Side-chain changes in a minibinder against an SGNH/GDSL hydrolase

The target was an SGNH/GDSL hydrolase family protein from Pseudomonadota.

Target sequence: MKYSLATLGLGPLLYAQGQRVRRTIPSLPEPDGQRHGSGGQGPRLRVLILGDSAAAGVGAPSQEHALSGQLLSHLGQHFTVQWRLVARTGDTTAQVITHLLAQAPETFDVALTSIGVNDVTARTGNARWVRQQRHLIETLTGRFGIRHVLLTRLPPMQHFPALPQPLRWYLGLRAGQLSALLHTLSADHPACEVLDINLPLRAEYIAEDGFHPAPPAYALWACAATKAILARHERGSGKEAMQKPARRTAAGPEHP

Starting binder sequence: MTIREMMDILQNLTPEQRQRLLAVFDAFNDAGDRGEDPDDLGGWFSLSAAMAAFVAEVEREDQ

Predicted structure:
Amino acid sequence: MKYSLATLGLGPLLYAQGQRVRRTIPSLPEPDGQRHGSGGQGPRLRVLILGDSAAAGVGAPSQEHALSGQLLSHLGQHFTVQWRLVARTGDTTAQVITHLLAQAPETFDVALTSIGVNDVTARTGNARWVRQQRHLIETLTGRFGIRHVLLTRLPPMQHFPALPQPLRWYLGLRAGQLSALLHTLSADHPACEVLDINLPLRAEYIAEDGFHPAPPAYALWACAATKAILARHERGSGKEAMQKPARRTAAGPEHP
Amino acid sequence: MTIREMMDILQNLTPEQRQRLLAVFDAFNDAGDRGEDPDDLGGWFSLSAAMAAFVAEVEREDQ
Repeated sequence: MKYSLATLGLGPLLYAQGQRVRRTIPSLPEPDGQRHGSGGQGPRLRVLILGDSAAAGVGAPSQEHALSGQLLSHLGQHFTVQWRLVARTGDTTAQVITHLLAQAPETFDVALTSIGVNDVTARTGNARWVRQQRHLIETLTGRFGIRHVLLTRLPPMQHFPALPQPLRWYLGLRAGQLSALLHTLSADHPACEVLDINLPLRAEYIAEDGFHPAPPAYALWACAATKAILARHERGSGKEAMQKPARRTAAGPEHP
Repeated sequence: MTIREMMDILQNLTPEQRQRLLAVFDAFNDAGDRGEDPDDLGGWFSLSAAMAAFVAEVEREDQ
């Protein structure tokens, strides 16, 4: 049969499944804990963490076990980290920009973003996604002086236990499209790179709602972000090290 | 056609067929950017019609 009831009903089915998922997924809170602070030893690094519910730590019992705390734990081995978390459940890119612009003026060295799931569910088109992400990047690099923007790819929604088929397939497709557009956008902005995270497909990495990261996933995410930050820091130092003899690196105090 | 059979087709697309599928969803999501009410089922039915046509094309091509 060239047509069937399944294909003719796909749109209404996706809509109904989306509404059902919103009503049936447990509403996990944003965890308690500090949303700014300082820690670690070494050269100063000012870190902005920005995004939606995942950046805010939904799925962890506290900020200590969420992205912010895990990032501080890893980066603090290399830097005196000064950090701020600006994140709110449900935010689209436009809403993240609004909340970012409401912050008091402050400079940062690096931003780590996690945005896009709510853009997918709001049916944000490709061109609007690119325009809003570009606006965000320009705000971060201009107004906030940030020279390194880590854009976390959208999560692999095609693997989320909370999502029924065919909704899971559809949301995974859109998340992949928006992530690919982040890669294209970041190629044009020397401050930017996309952070691709390879989470194991195991139950311990997803929270009880079948949707948000659990603490082990936040740890892997923080580790990946730390590696990217260190690699960029070393490229700046590596340029100087390649121009000078290796023996001078023992006298290069900022280079570990 | 069952949901499983539809998903089997969608998971085995050629690169060219996949690009046509992405264009269907681009059009659907671009309509949302133009102010289409996400609670208006007209857009979701239009997606169904486009998907039904796409799946029929793929089935014809794969014979």

All structures and outcomes were predicted by computation, and none was confirmed by experiment.

1. M51L changed a methionine in binder helix 3 that lay against target L10. The variant was predicted to bind more tightly than the starting design and became the baseline. Leucine kept that contact and, being less flexible, may have cost less to hold in place, although binder M1, A52 and V55 lost contacts.

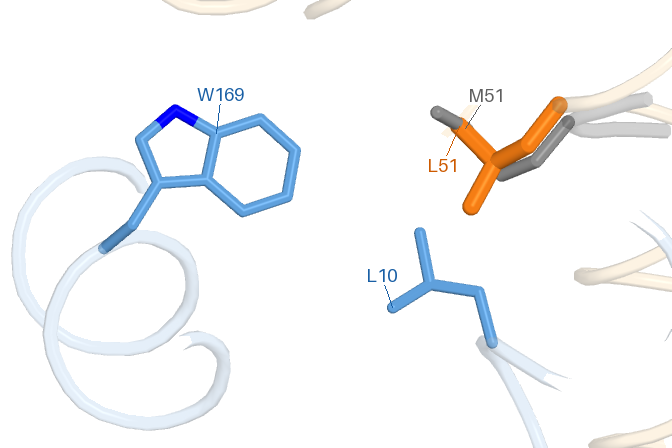
M51L beside target L10 and W169, with the old side chain gray, the new one orange and target residues blue. Throughout, dashed lines are the polar contacts of just the one model drawn; the discussion ignores those that don't recur across predictions.

2. S48T altered a helix 3 serine that touched target L8 and hydrogen-bonded to the backbone of target L8, L10 and G11. Calculations indicated that the change disfavored complex formation. Of those bonds, threonine kept only the one to G11, perhaps because its added methyl group hindered the hydroxyl's approach.

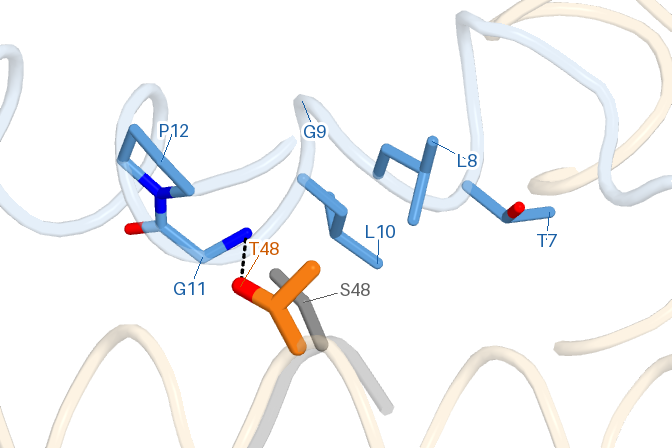
S48T beside target residues T7 through P12.

3. L41Q replaced a helix 3 leucine resting on target Y15. The modelled variant engaged the target less strongly than the baseline did. Glutamine found no lasting partner, suggesting that the tyrosine ring was better served by a nonpolar neighbor.

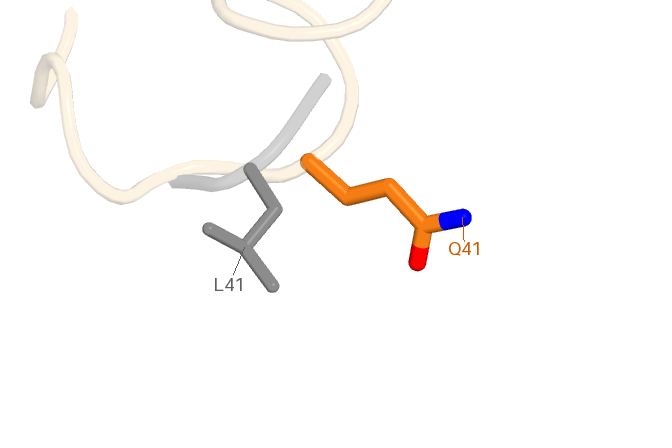
L41Q, with the old binder superimposed on the new pose.

4. S48A removed the helix 3 hydroxyl that bonded to the target backbone. This variant was predicted to bind far worse. Alanine still touched target L8 but made none of the hydrogen bonds. The decline from serine through threonine to alanine suggested that these bonds anchored the helix.

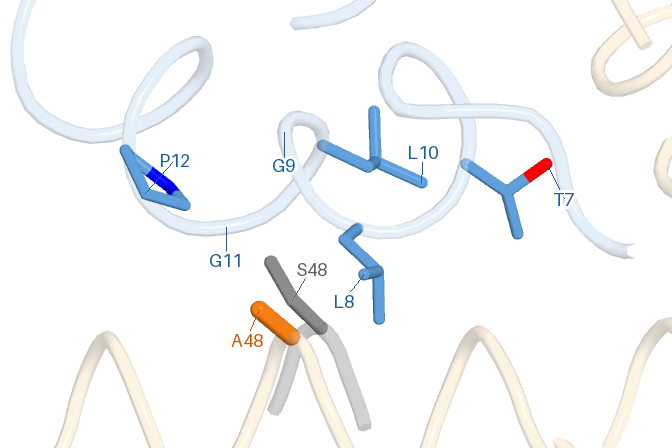
S48A beside target residues T7 through P12.

5. F25Y added a hydroxyl to the helix 2 ring nestled among target W169, Y170 and L173. Predicted binding suffered greatly. Tyrosine kept Y170 but left W169 and L173, instead touching target L10 and bonding to the target G11 backbone. Satisfying the hydroxyl probably drew the ring out of its hydrophobic seat.

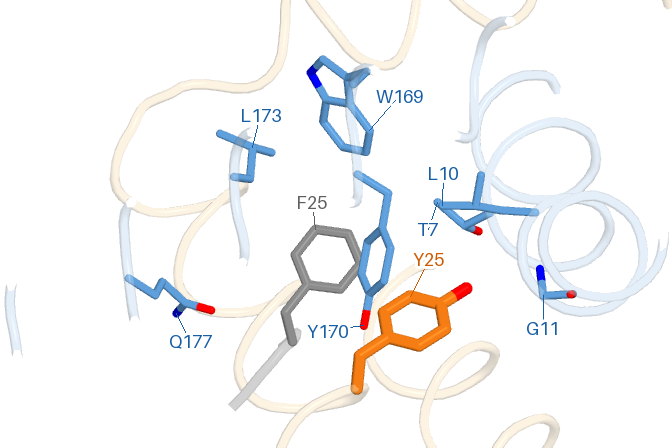
F25Y among target L10, G11, W169, Y170 and L173.

6. L47Y enlarged a helix 3 residue that only grazed target G11 and L14. The baseline was expected to remain much the better binder. Tyrosine settled against G11, while binder D26, N29 and D33 lost contacts, so the bulky ring may have shifted the binder on the target.

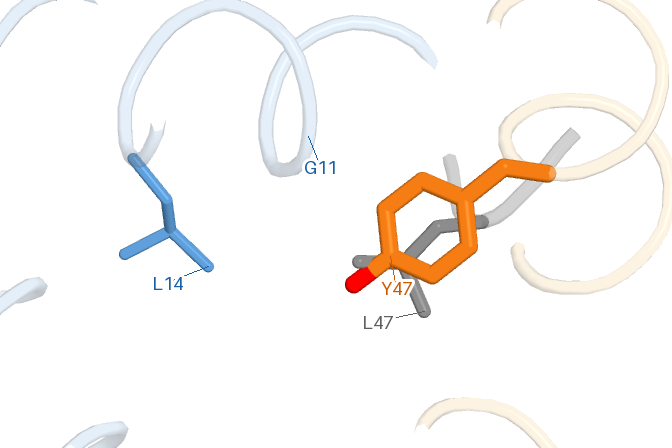
L47Y near target G11 and L14.

7. L21Y/F28V changed helix 2, where L21 met target W169, and F28 lay against target R123 and bonded to it through the backbone. The variant was predicted to bind far more loosely. It could not be placed reliably on the target, so its contacts offered no explanation, and neither change could be blamed alone.

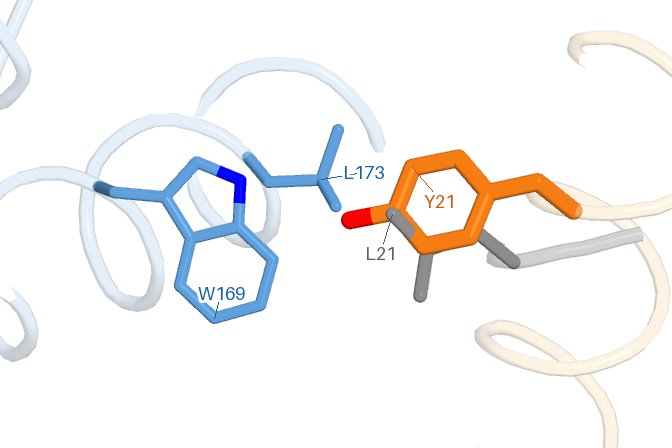
L21Y with target W169 and L173.

8. N29D put a charge on a helix 2 residue that hydrogen-bonded to target Y170 and touched target R174. In the calculations, it strongly disfavored complex formation. Yet aspartate kept the Y170 bond and added salt bridges to target R123 and R174. The contacts did not explain the loss, though stripping water from a carboxylate may have cost more than the bridges repaid.

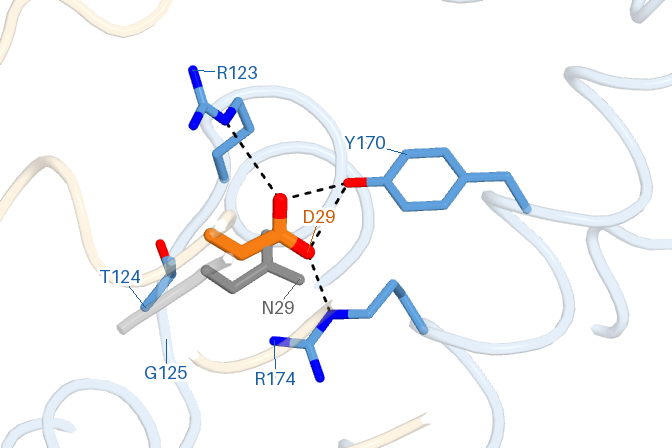
N29D among target R123, G125, Y170 and R174.

9. L10M exchanged a leucine in binder helix 1 that leaned on target W169. The variant was predicted to engage the target about as strongly as the baseline and was not kept. Methionine preserved the contact, apparently as an adequate nonpolar substitute of similar size.

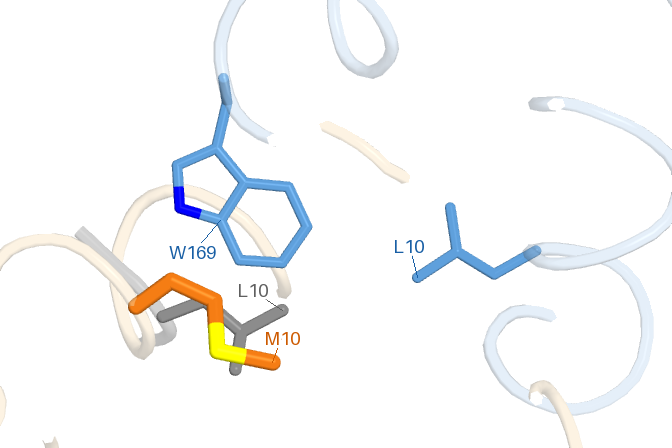
Binder change L10M near target L10 and W169.

10. L21F placed a ring at a helix 2 position that also adjoined target W169. This variant was computed to bind much worse. Phenylalanine still reached W169, but binder L22 and L51 lost their packing against target Q177 and L10, respectively, suggesting that the extra bulk wedged the surfaces apart.

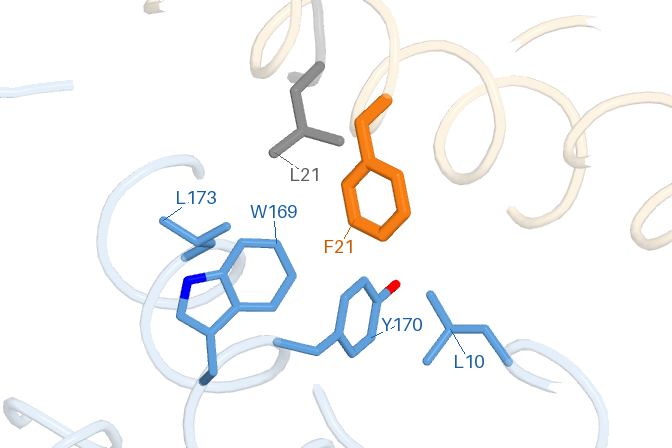
L21F among target L10, W169, Y170 and L173.

11. L10S made the helix 1 residue against target W169 small and polar. Modelled binding fell sharply. Serine touched W169 and hydrogen-bonded to it, but this probably could not replace the nonpolar surface offered by leucine or methionine.

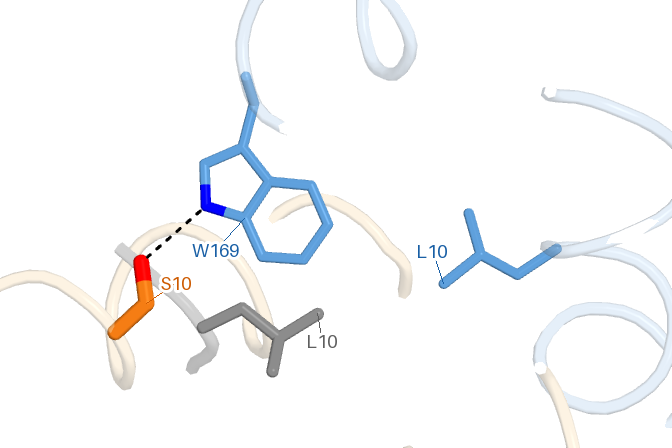
Binder change L10S near target L10 and W169.

12. R18E/P38E changed a helix 2 arginine that brushed target L173 and a loop proline that skimmed target Y15 and R123. The variant was predicted to outperform the baseline, and both changes were carried forward. Neither glutamate made a firm contact, although binder I3, L22 and D33 gained some. Added negative charge may have suited the arginine-rich site, but neither change was tested alone.

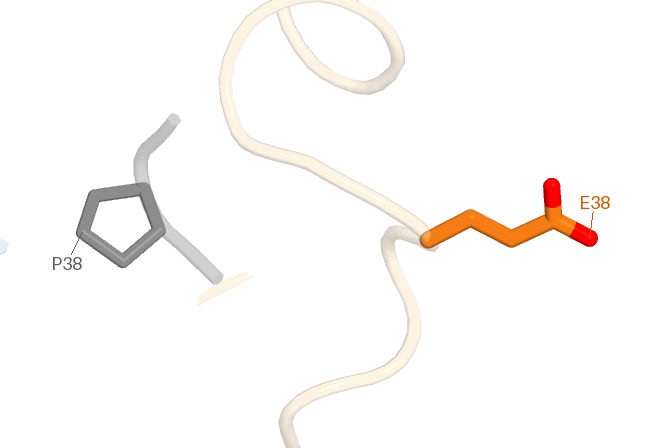
P38E, with the old binder superimposed on the new pose.

13. L10Y introduced a ring where the helix 1 leucine met target W169. Binding was predicted to be far looser. Tyrosine touched target L10 and W169, while binder I3 and M7 lost contact with target L10. The larger residue seemed to displace its own neighbors.

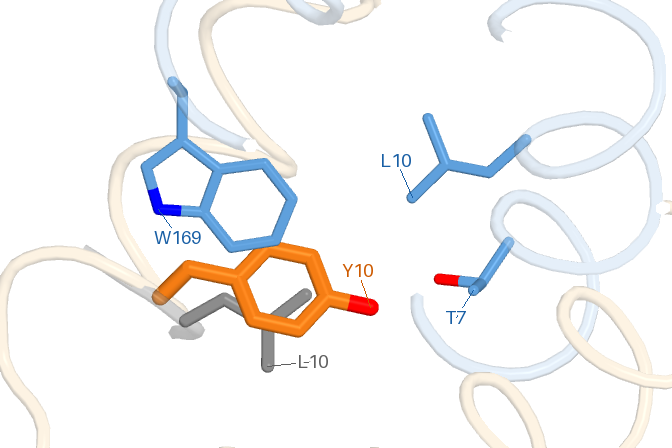
Binder change L10Y near target T7, L10 and W169.

14. L22N/D26L altered helix 2, where L22 lay against target L173 and Q177, and D26 hydrogen-bonded to target N126 and Q177 and formed a salt bridge with target R174. Calculations indicated that the pair greatly disfavored complex formation. Asparagine bonded to Q177 but left L173, and the new leucine merely touched N126. Lost nonpolar packing may have contributed, though the changes were not separated.

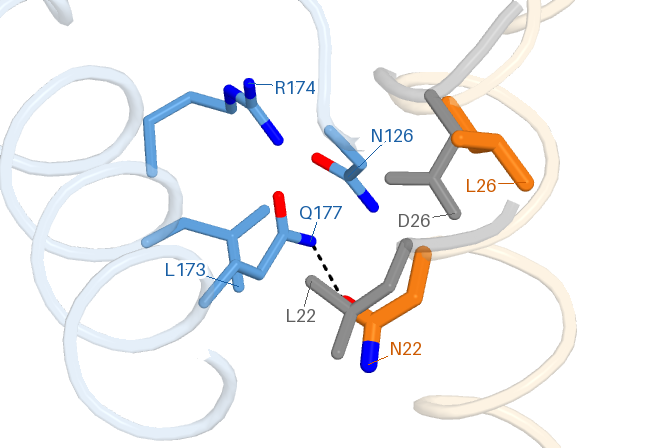
L22N/D26L beside target N126, L173, R174 and Q177.

15. L22Y enlarged the helix 2 leucine beside target L173 and Q177. The modelled variant held the target less strongly than the baseline did. Tyrosine made the same contacts, which left the decline unexplained.

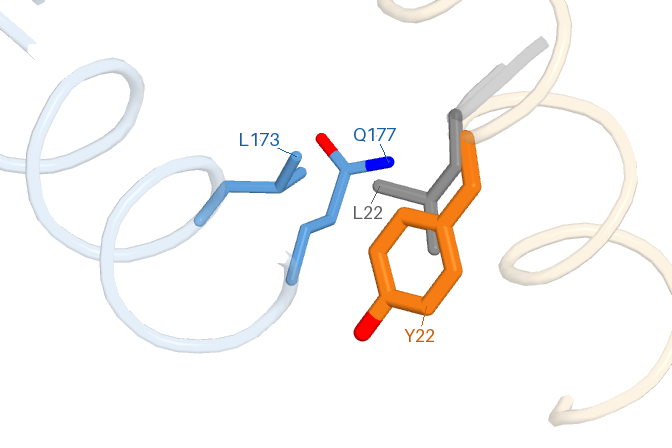
L22Y beside target L173 and Q177.

16. D26A removed the helix 2 carboxylate that engaged target N126, R174 and Q177. This variant was predicted to bind better and became the baseline. Alanine only grazed N126 and Q177, while binder D30 gained a hydrogen bond to the target A127 backbone. The aspartate's bonds may not have repaid the cost of partly burying its charge.

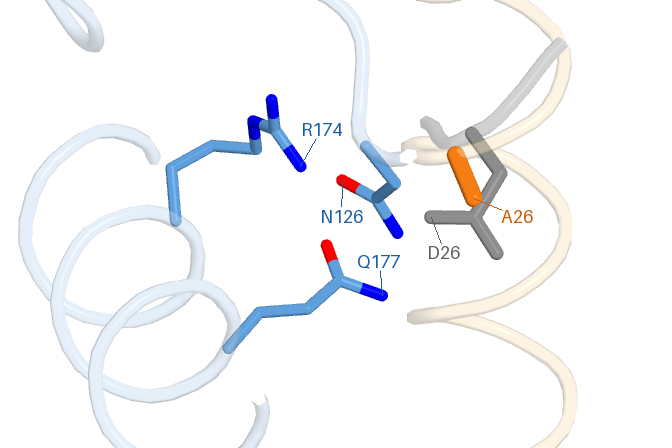
D26A near target N126, R174 and Q177.

17. M6Q/D40P replaced a helix 1 methionine in light contact with target A6, T7 and L10, and a loop aspartate resting on target Y15. Predicted binding was essentially unaffected, and the baseline stood. Glutamine brushed target L10 and proline had no stable contact, suggesting that both positions were peripheral.

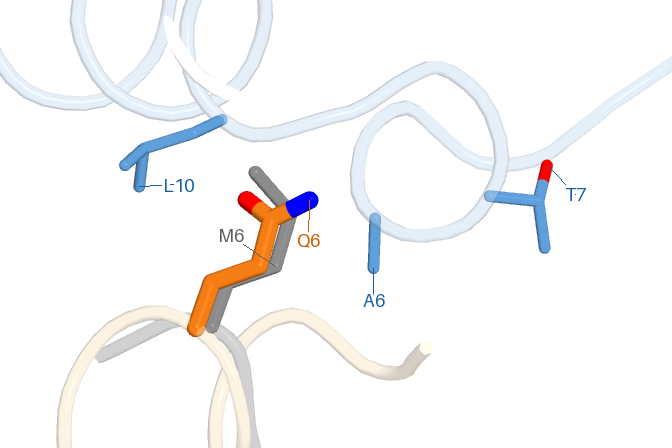
M6Q near target A6, T7 and L10.

18. D40P alone changed the loop residue beside target Y15. The variant was expected to match the baseline as a binder and was not adopted. Proline again gave up the Y15 contact, which therefore seemed to contribute little.

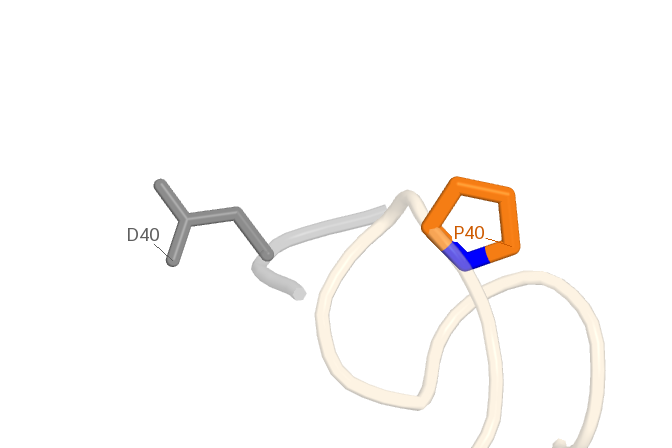
D40P, with the old binder superimposed on the new pose.

The best design carried R18E/D26A/P38E/M51L. It was predicted to bind far better than the starting design, and its interface was modelled with confidence.

Final binder sequence: MTIREMMDILQNLTPEQEQRLLAVFAAFNDAGDRGEDEDDLGGWFSLSAALAAFVAEVEREDQ

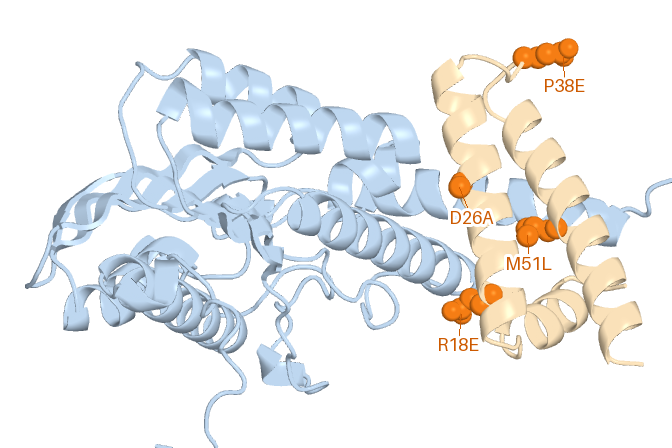
The final complex, with the target pale blue, the binder pale orange and the side chains changed by R18E/D26A/P38E/M51L as orange spheres.

Overall, the predictions favored closely fitted nonpolar side chains against target W169, Y170 and L173: phenylalanine at binder position 25, leucine at 21 and 22, and leucine or methionine at 10. Along the target's N-terminal helix, they favored leucine at binder positions 41 and 51, and serine at 48 to bond with the backbone. Binder W44 and F45 also covered this helix but were never varied. Near the target's arginines, neutral asparagine was preferred at binder position 29 and alanine at 26, while glutamates at the outlying positions 18 and 38 were favored as a pair.

The predictions disfavored aromatic rings at binder positions 10, 21, 22 and 47, polar substitutes at 10, 25 and 41, and aspartate at 26 or 29, even where it formed salt bridges.